Target, a Cro/CI family transcriptional regulator from Gammaproteobacteria: MSPIEVAVKAVGSQAALARELGVSAPFVSQMVSGVKNVPPGLCRAIEALTGGEVTAEQLRPDVFERVATESAA

Starting binder, a nanobody numbered sequentially along its chain: QVQLQESGGGLVQAGGSLRLSCAASGSLSNIINSGWYRQAPGKEREFVAAIFIDGDTDYADSVKGRFTISRDNAKNTVYLQMNSLKPEDTAVYYCAVLKLYSSIKRYWGQGTQVTVSS

Backbone model:
């Protein structure tokens, strides 16, 4: 399950996620299918909506640098 | 807090063009996107267009190719250029801004009427 699919499940539906993010339903559908990358500006919003279950670095690892030191515990 | 002032609505003939403006003031930090929604009588408010902080855009299928969202950062103003207008575009158009602090918060303008006559 891709990070964006996890976010859809956490929020409840593609329509609900679209409403929360202020985008069209096809915009979310295209992100889920992989046709469209998640815009960097939405990544933190998705992280907040999922309570951190999905992180910005999981959504766009090419934009957000993963910092391994935070996982040392 | 964000205040949104919409302008540019009115009556226009089918096939015509209209440009809506949304001037934003107040606390403008942490904006996720700005956008336009519309609501026709007896219908639910529907998404029209959004513009993200990086300049990427999103459009409802019904307006794609006819409407263009843009932003002037110096004026803190978002525009909706509406071309090739159809009677089904008739609605109250609302500007919206989404901000992120600990959670997403949405701010709405008061709306501006667009009426497209055939």
């Amino acid at each position: 399950m891709s990070p964006i699919e996890v976010a859809v499940k956490a929020v409840g539906s593609q329509a609900a996620l679209a409403r929360e993010l202020g985008v069209s339903a096809p915009f979310v559908s295209q992100m889920v299918s992989g046709v469209k990358n998640v815009p960097p500006g939405l990544c933190r919003a998705i992280e907040a909506l999922t309570g951190g279950e999905v992180t910005a670095e999981q959504l766009r690892p090419d934009v957000f640098e993963r910092v391994a030191t935070e996982s040392a515990a | 807090q964000v205040q949104l002032q919409e302008s540019g609505g009115g009556l226009v003939q089918a096939g015509g063009s209209l440009r809506l403006s949304c001037a934003a003031s107040g606390s403008l930090s942490n904006i996720i996107n700005s956008g336009w929604y519309r609501q026709a009588p007896g219908k639910e408010r529907e998404f029209v267009a959004a513009i993200f902080i990086d300049g990427d855009t999103d459009y409802a299928d019904s307006v794609k190719g006819r409407f263009t969202i843009s932003r002037d950062n110096a004026k803190n103003t978002v525009y909706l250029q509406m071309n090739s207008l159809k009677p089904e575009d008739t609605a109250v158009y609302y500007c919206a801004v989404l901000k992120l602090y600990s959670s997403i918060k949405r701010y709405w303008g008061q709306g501006t009427q667009v009426t497209v006559s055939s």

The site spans two stretches of the target, R19 to F27 and K36 to L49. Helices supply hydrophobic side chains such as L21, F27, L42 and L49, while the loop from G22 to S24 offers backbone for hydrogen bonding. The binder approaches with its three CDR loops and part of its framework. All structures and outcomes here are computed predictions about the interface, not measurements.

## Variant 1: A50→H

Problem: Does A50→H give better predicted affinity than the starting design has?

Solution: No, predicted affinity is far poorer. Binder A50, in CDR2, only grazes target G22, and with histidine no reliable complex emerges. There is probably too little room for a ring.

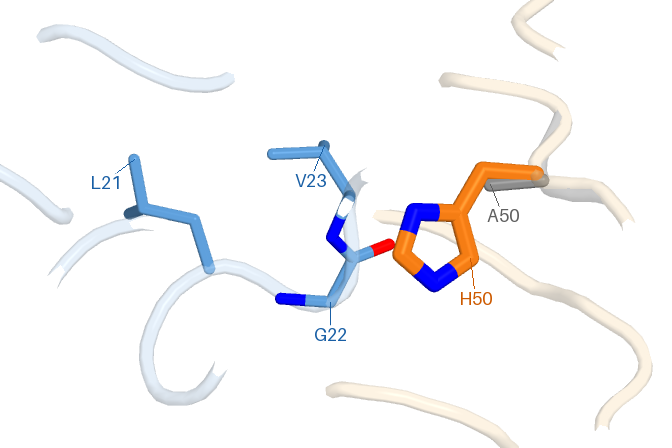
A50→H is laid onto the earlier pose near target L21, G22 and V23, with the old side chain gray, the new one orange and target residues blue. These views use one predicted model apiece and draw its polar contacts as dashes; a bond that most other predictions lack is treated as absent in the text.

## Variant 2: L98→V

Problem: Judge L98→V: does predicted binding drop?

Solution: Yes, it drops. In CDR3, L98 rests against target L21. Valine, one carbon shorter, scarcely reaches it, which suggests that this hydrophobic contact needs leucine's length.

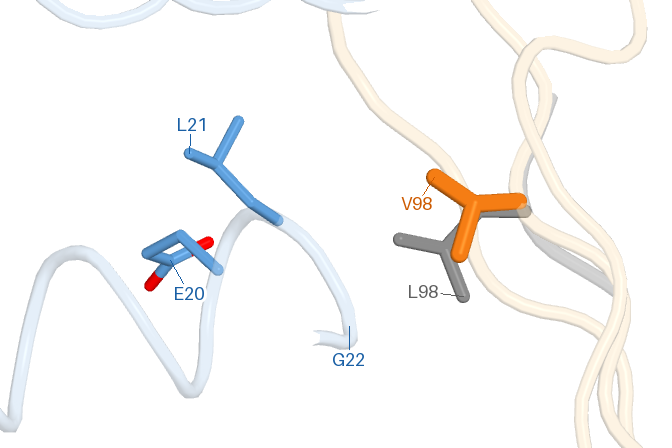
L98→V is shown beside target E20, L21 and G22.

## Variant 3: I104→W

Problem: True or false: the I104→W variant is predicted to bind less tightly than the working design.

Solution: True, much less tightly. I104, in CDR3, lies against target A45 and L49. The variant has no dependable binding position, perhaps because tryptophan is too bulky for this helix face.

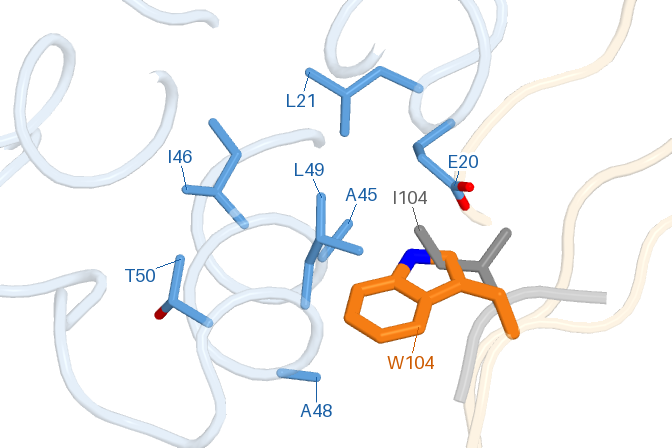
I104→W is shown with target residues including L21, A45 and L49.

## Variant 4: F52→W and Y59→F

Problem: Would omitting the F52→W, Y59→F pair mean missing a better predicted binder?

Solution: No, predicted binding declines sharply. In CDR2, F52 nestles against target V23, F27 and L42, while Y59 brushes target S24. The variant cannot be placed reliably. Crowding by tryptophan is plausible, but neither change is tested alone.

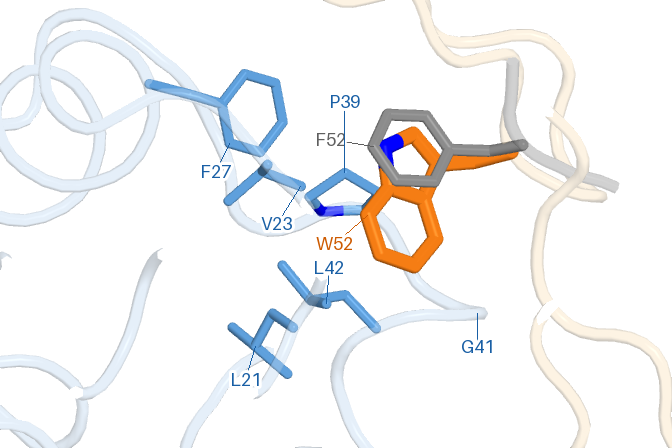
F52→W is shown with target residues including V23, F27 and L42.

## Variant 5: I104→G

Problem: True or false: I104→G strengthens predicted binding.

Solution: False; it gets far weaker. Glycine removes the side chain covering target A45 and L49, and the complex becomes uncertain. Together with the tryptophan result, this suggests a need for moderate hydrophobic bulk.

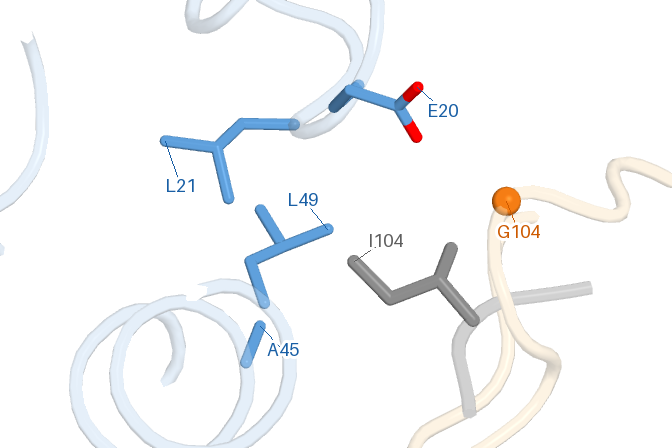
I104→G is laid onto the earlier pose near target A45 and L49.

## Variant 6: D58→E

Problem: Does D58→E give better predicted affinity than the working design has?

Solution: No, far poorer. D58, in CDR2, hydrogen-bonds to the backbone and side chain of target S24 and leans on target F27. Glutamate keeps the charge but yields no convincing complex, so its extra length probably spoils that geometry.

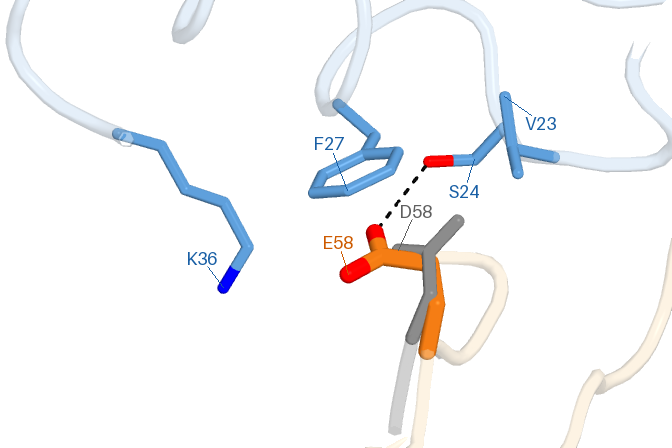
D58→E is shown near target V23, S24, F27 and K36.

## Variant 7: F52→S

Problem: Judge F52→S: does modelled binding drop?

Solution: Yes, steeply, and the binder's placement becomes unclear. Small, polar serine presumably cannot replace the ring against target V23, F27 and L42.

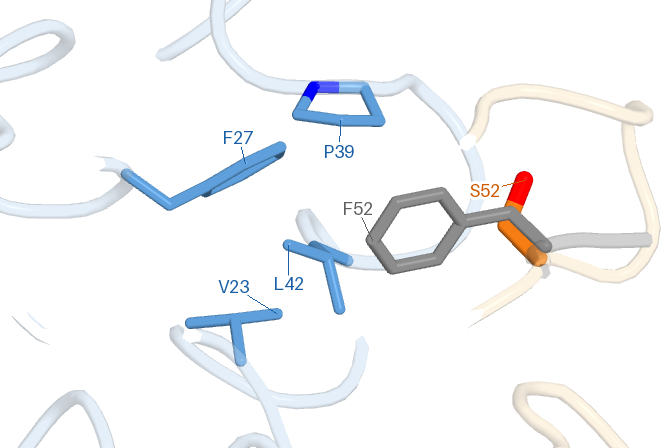
F52→S is laid onto the earlier pose near target V23, F27 and L42.

## Variant 8: D56→N

Problem: True or false: the D56→N variant is expected to bind less tightly.

Solution: False; expected binding is roughly equal. Either side chain at this CDR2 position just skims target P39, so the charge seems to matter little in this setting. The working design keeps D56.

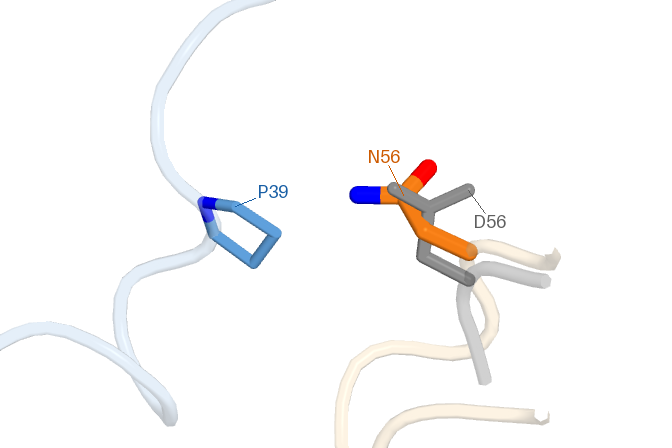
D56→N is shown beside target P39.

## Variant 9: N33→G and L98→V

Problem: Would passing over N33→G with L98→V mean missing a better predicted binder?

Solution: No, predicted binding declines greatly, with no trustworthy complex. Glycine removes the CDR1 side chain that hydrogen-bonds to the backbone of target L21, and valine shortens another partner of that residue. L98→V costs less alone, so N33→G probably adds to the damage.

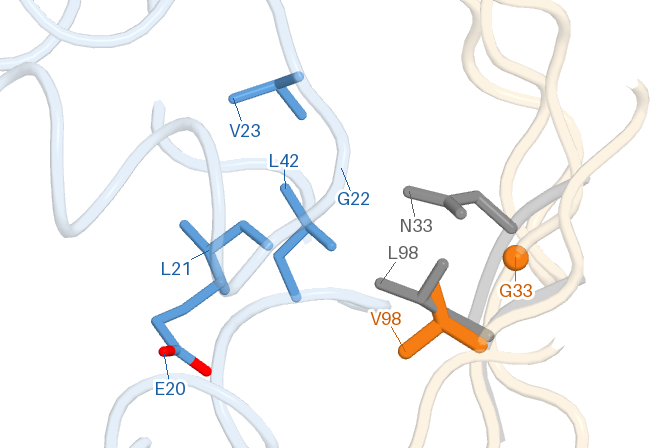
N33→G and L98→V are shown near target L21, G22, V23 and L42.

## Variant 10: I53→S

Problem: True or false: I53→S strengthens computed binding.

Solution: True, it improves. I53, in CDR2, has no consistent target contact, whereas serine lightly touches target G41. Binder I32 also settles against target A45, so the benefit may be indirect, with a smaller residue letting neighboring loops adjust. I53→S enters the working design.

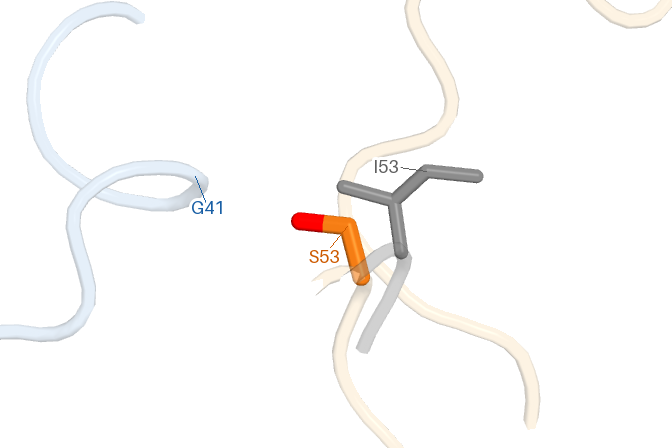
I53→S is shown beside target G41.

## Variant 11: F52→L

Problem: Does F52→L give better predicted affinity than the working design has?

Solution: Yes, predicted affinity is better. Leucine stays against target F27 and L42 but gives up V23. Binder D56 gains a salt bridge to target K36, while binder I32 eases off target A45. A smaller hydrophobic residue may let CDR2 seat better. F52→L is carried forward.

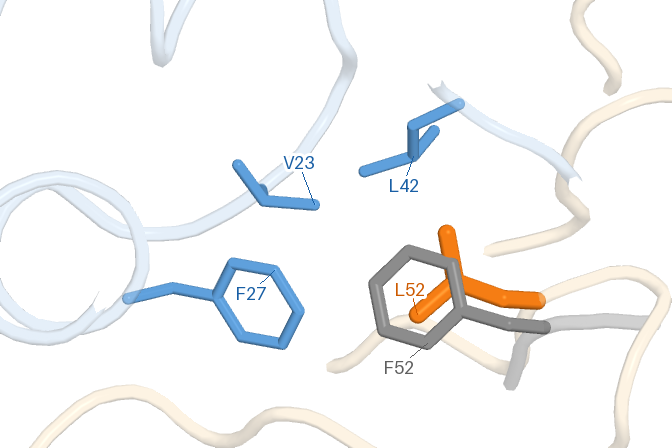
F52→L is shown with target V23, F27 and L42.

## Variant 12: N33→L and I104→L

Problem: Judge N33→L with I104→L: does predicted binding drop?

Solution: No, it climbs. Binder position 33 trades hydrogen bonds to the backbone of target L21 and G22 for light contact with those residues, V23 and L42. Binder L104 covers target A45 and L49, as isoleucine does.

Elsewhere, framework Y37 now presses on target G22 and hydrogen-bonds to its backbone. Binder R106 gains a backbone hydrogen bond at target L21 and loses one at R19. Packing is lost between binder L52 and target F27, and between binder L100 and target A45. The interface appears to resettle, and neither change can be credited alone. Both join the working design.

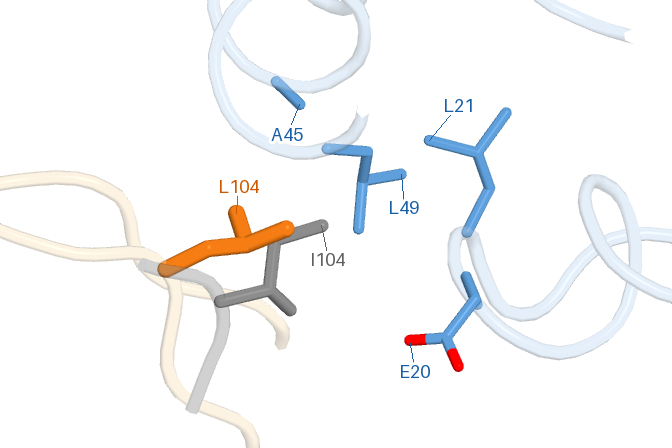
I104→L is shown near target E20, L21, A45 and L49.

## Variant 13: I32→Q

Problem: True or false: the I32→Q variant is predicted to bind less tightly.

Solution: True, predicted binding weakens. I32, in CDR1, lightly touches target G41, L42 and A45, and glutamine exchanges L42 for R44. Such faint contacts explain little, though a polar amide may suit this surface less well.

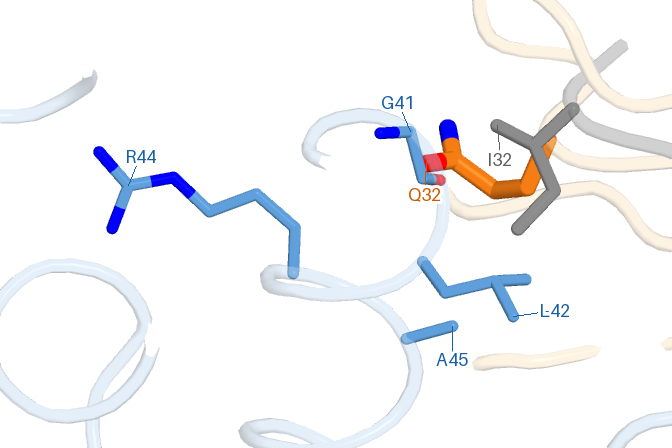
I32→Q is shown near target G41, L42, R44 and A45.

## Variant 14: L100→Y

Problem: Would leaving out L100→Y mean missing a better predicted binder?

Solution: No, it is predicted to bind about the same. L100, in CDR3, lies along target R44. Tyrosine keeps that contact and reaches target A48 as well, without evident benefit. The working design retains leucine.

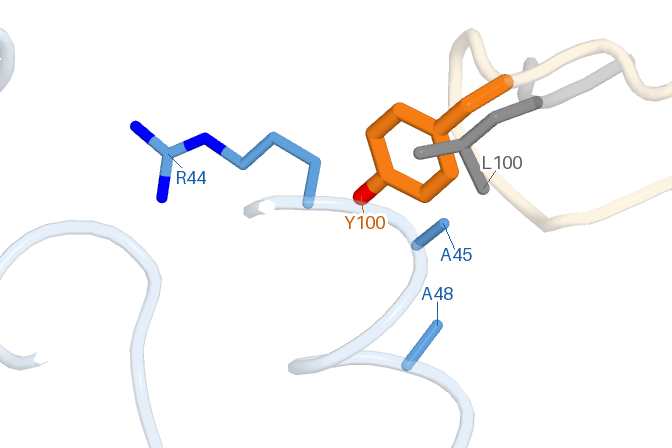
L100→Y is shown beside target R44, A45 and A48.

## Variant 15: L104→F

Problem: True or false: L104→F strengthens modelled binding.

Solution: False; it gets much weaker. Phenylalanine still meets target A45 and L49 and adds E20, so lost contacts are no explanation. As with tryptophan, an aromatic ring may simply fit badly here.

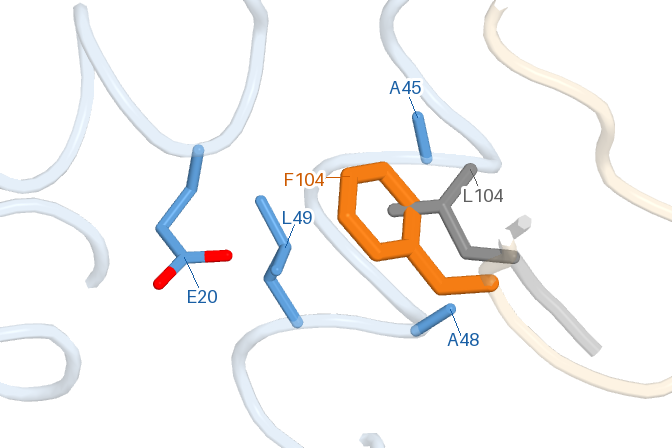
L104→F is shown near target E20, A45, A48 and L49.

## Variant 16: D58→Q

Problem: Does D58→Q give better predicted affinity than the working design has?

Solution: No, far poorer. Glutamine stays against target F27 but loses the hydrogen bonds to target S24. Since glutamate also fares badly, aspartate's short reach probably matters, beyond its charge.

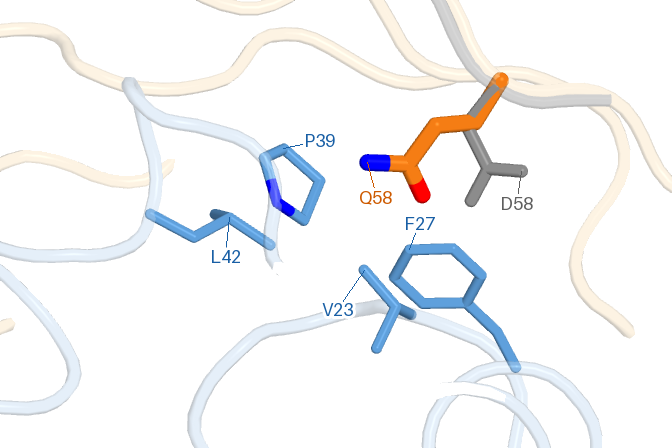
D58→Q is shown near target V23, F27, P39 and L42, with the old binder laid onto the new pose.

## Variant 17: R106→T

Problem: Judge R106→T: does computed binding drop?

Solution: Yes, it drops. R106, in CDR3, hydrogen-bonds to the backbone of target E20 and L21, while the shorter threonine makes no lasting contact. Binder Y37 also loses its hold on target G22, suggesting that arginine steadies the neighboring interface. R106 stays.

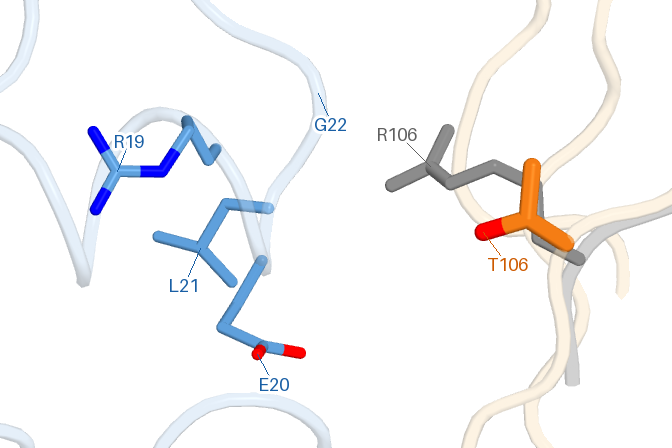
R106→T is shown near target R19, E20, L21 and G22.

## What this target wants

The best design carries N33→L, F52→L, I53→S and I104→L. It is predicted to bind far better than the start, with a confidently modelled interface.

Final binder: QVQLQESGGGLVQAGGSLRLSCAASGSLSNIILSGWYRQAPGKEREFVAAILSDGDTDYADSVKGRFTISRDNAKNTVYLQMNSLKPEDTAVYYCAVLKLYSSLKRYWGQGTQVTVSS

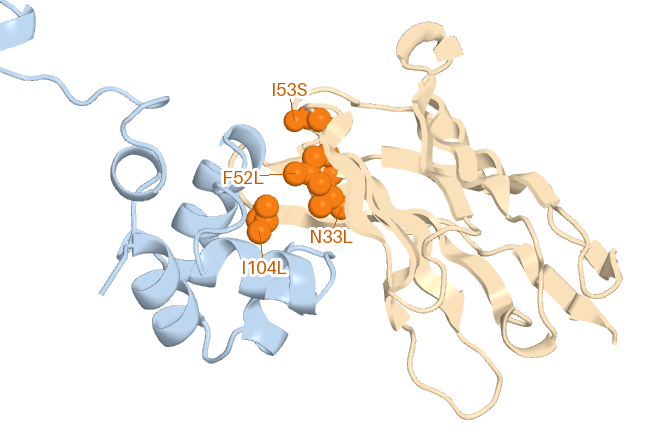
The whole final complex shows the target in pale blue, the binder in pale orange and the changed side chains as orange spheres.

The predictions favor medium-sized aliphatic side chains against the target's helices: binder L52 on L42 and nearby loop residue P39, binder L98 on L21, and binder L104 on A45 and L49. Binder position 100, against target R44, accepts leucine or tyrosine. Among the binder's lighter contacts, serine is preferred to isoleucine at 53, and isoleucine to glutamine at 32. Leucine at 33 is supported only alongside L104.

They also favor polar groups with the proper reach: binder D58 at target S24, and binder R106 at the backbone of target E20 and L21. Framework Y37 and F47 line the target's G22 to S24 loop, and binder D56 pairs with target K36, though these contacts are not tested on their own.

On the binder, the predictions argue against histidine at 50, serine at 52, glutamate or glutamine at 58, shortening 98 or 106, and glycine or an aromatic ring at 104.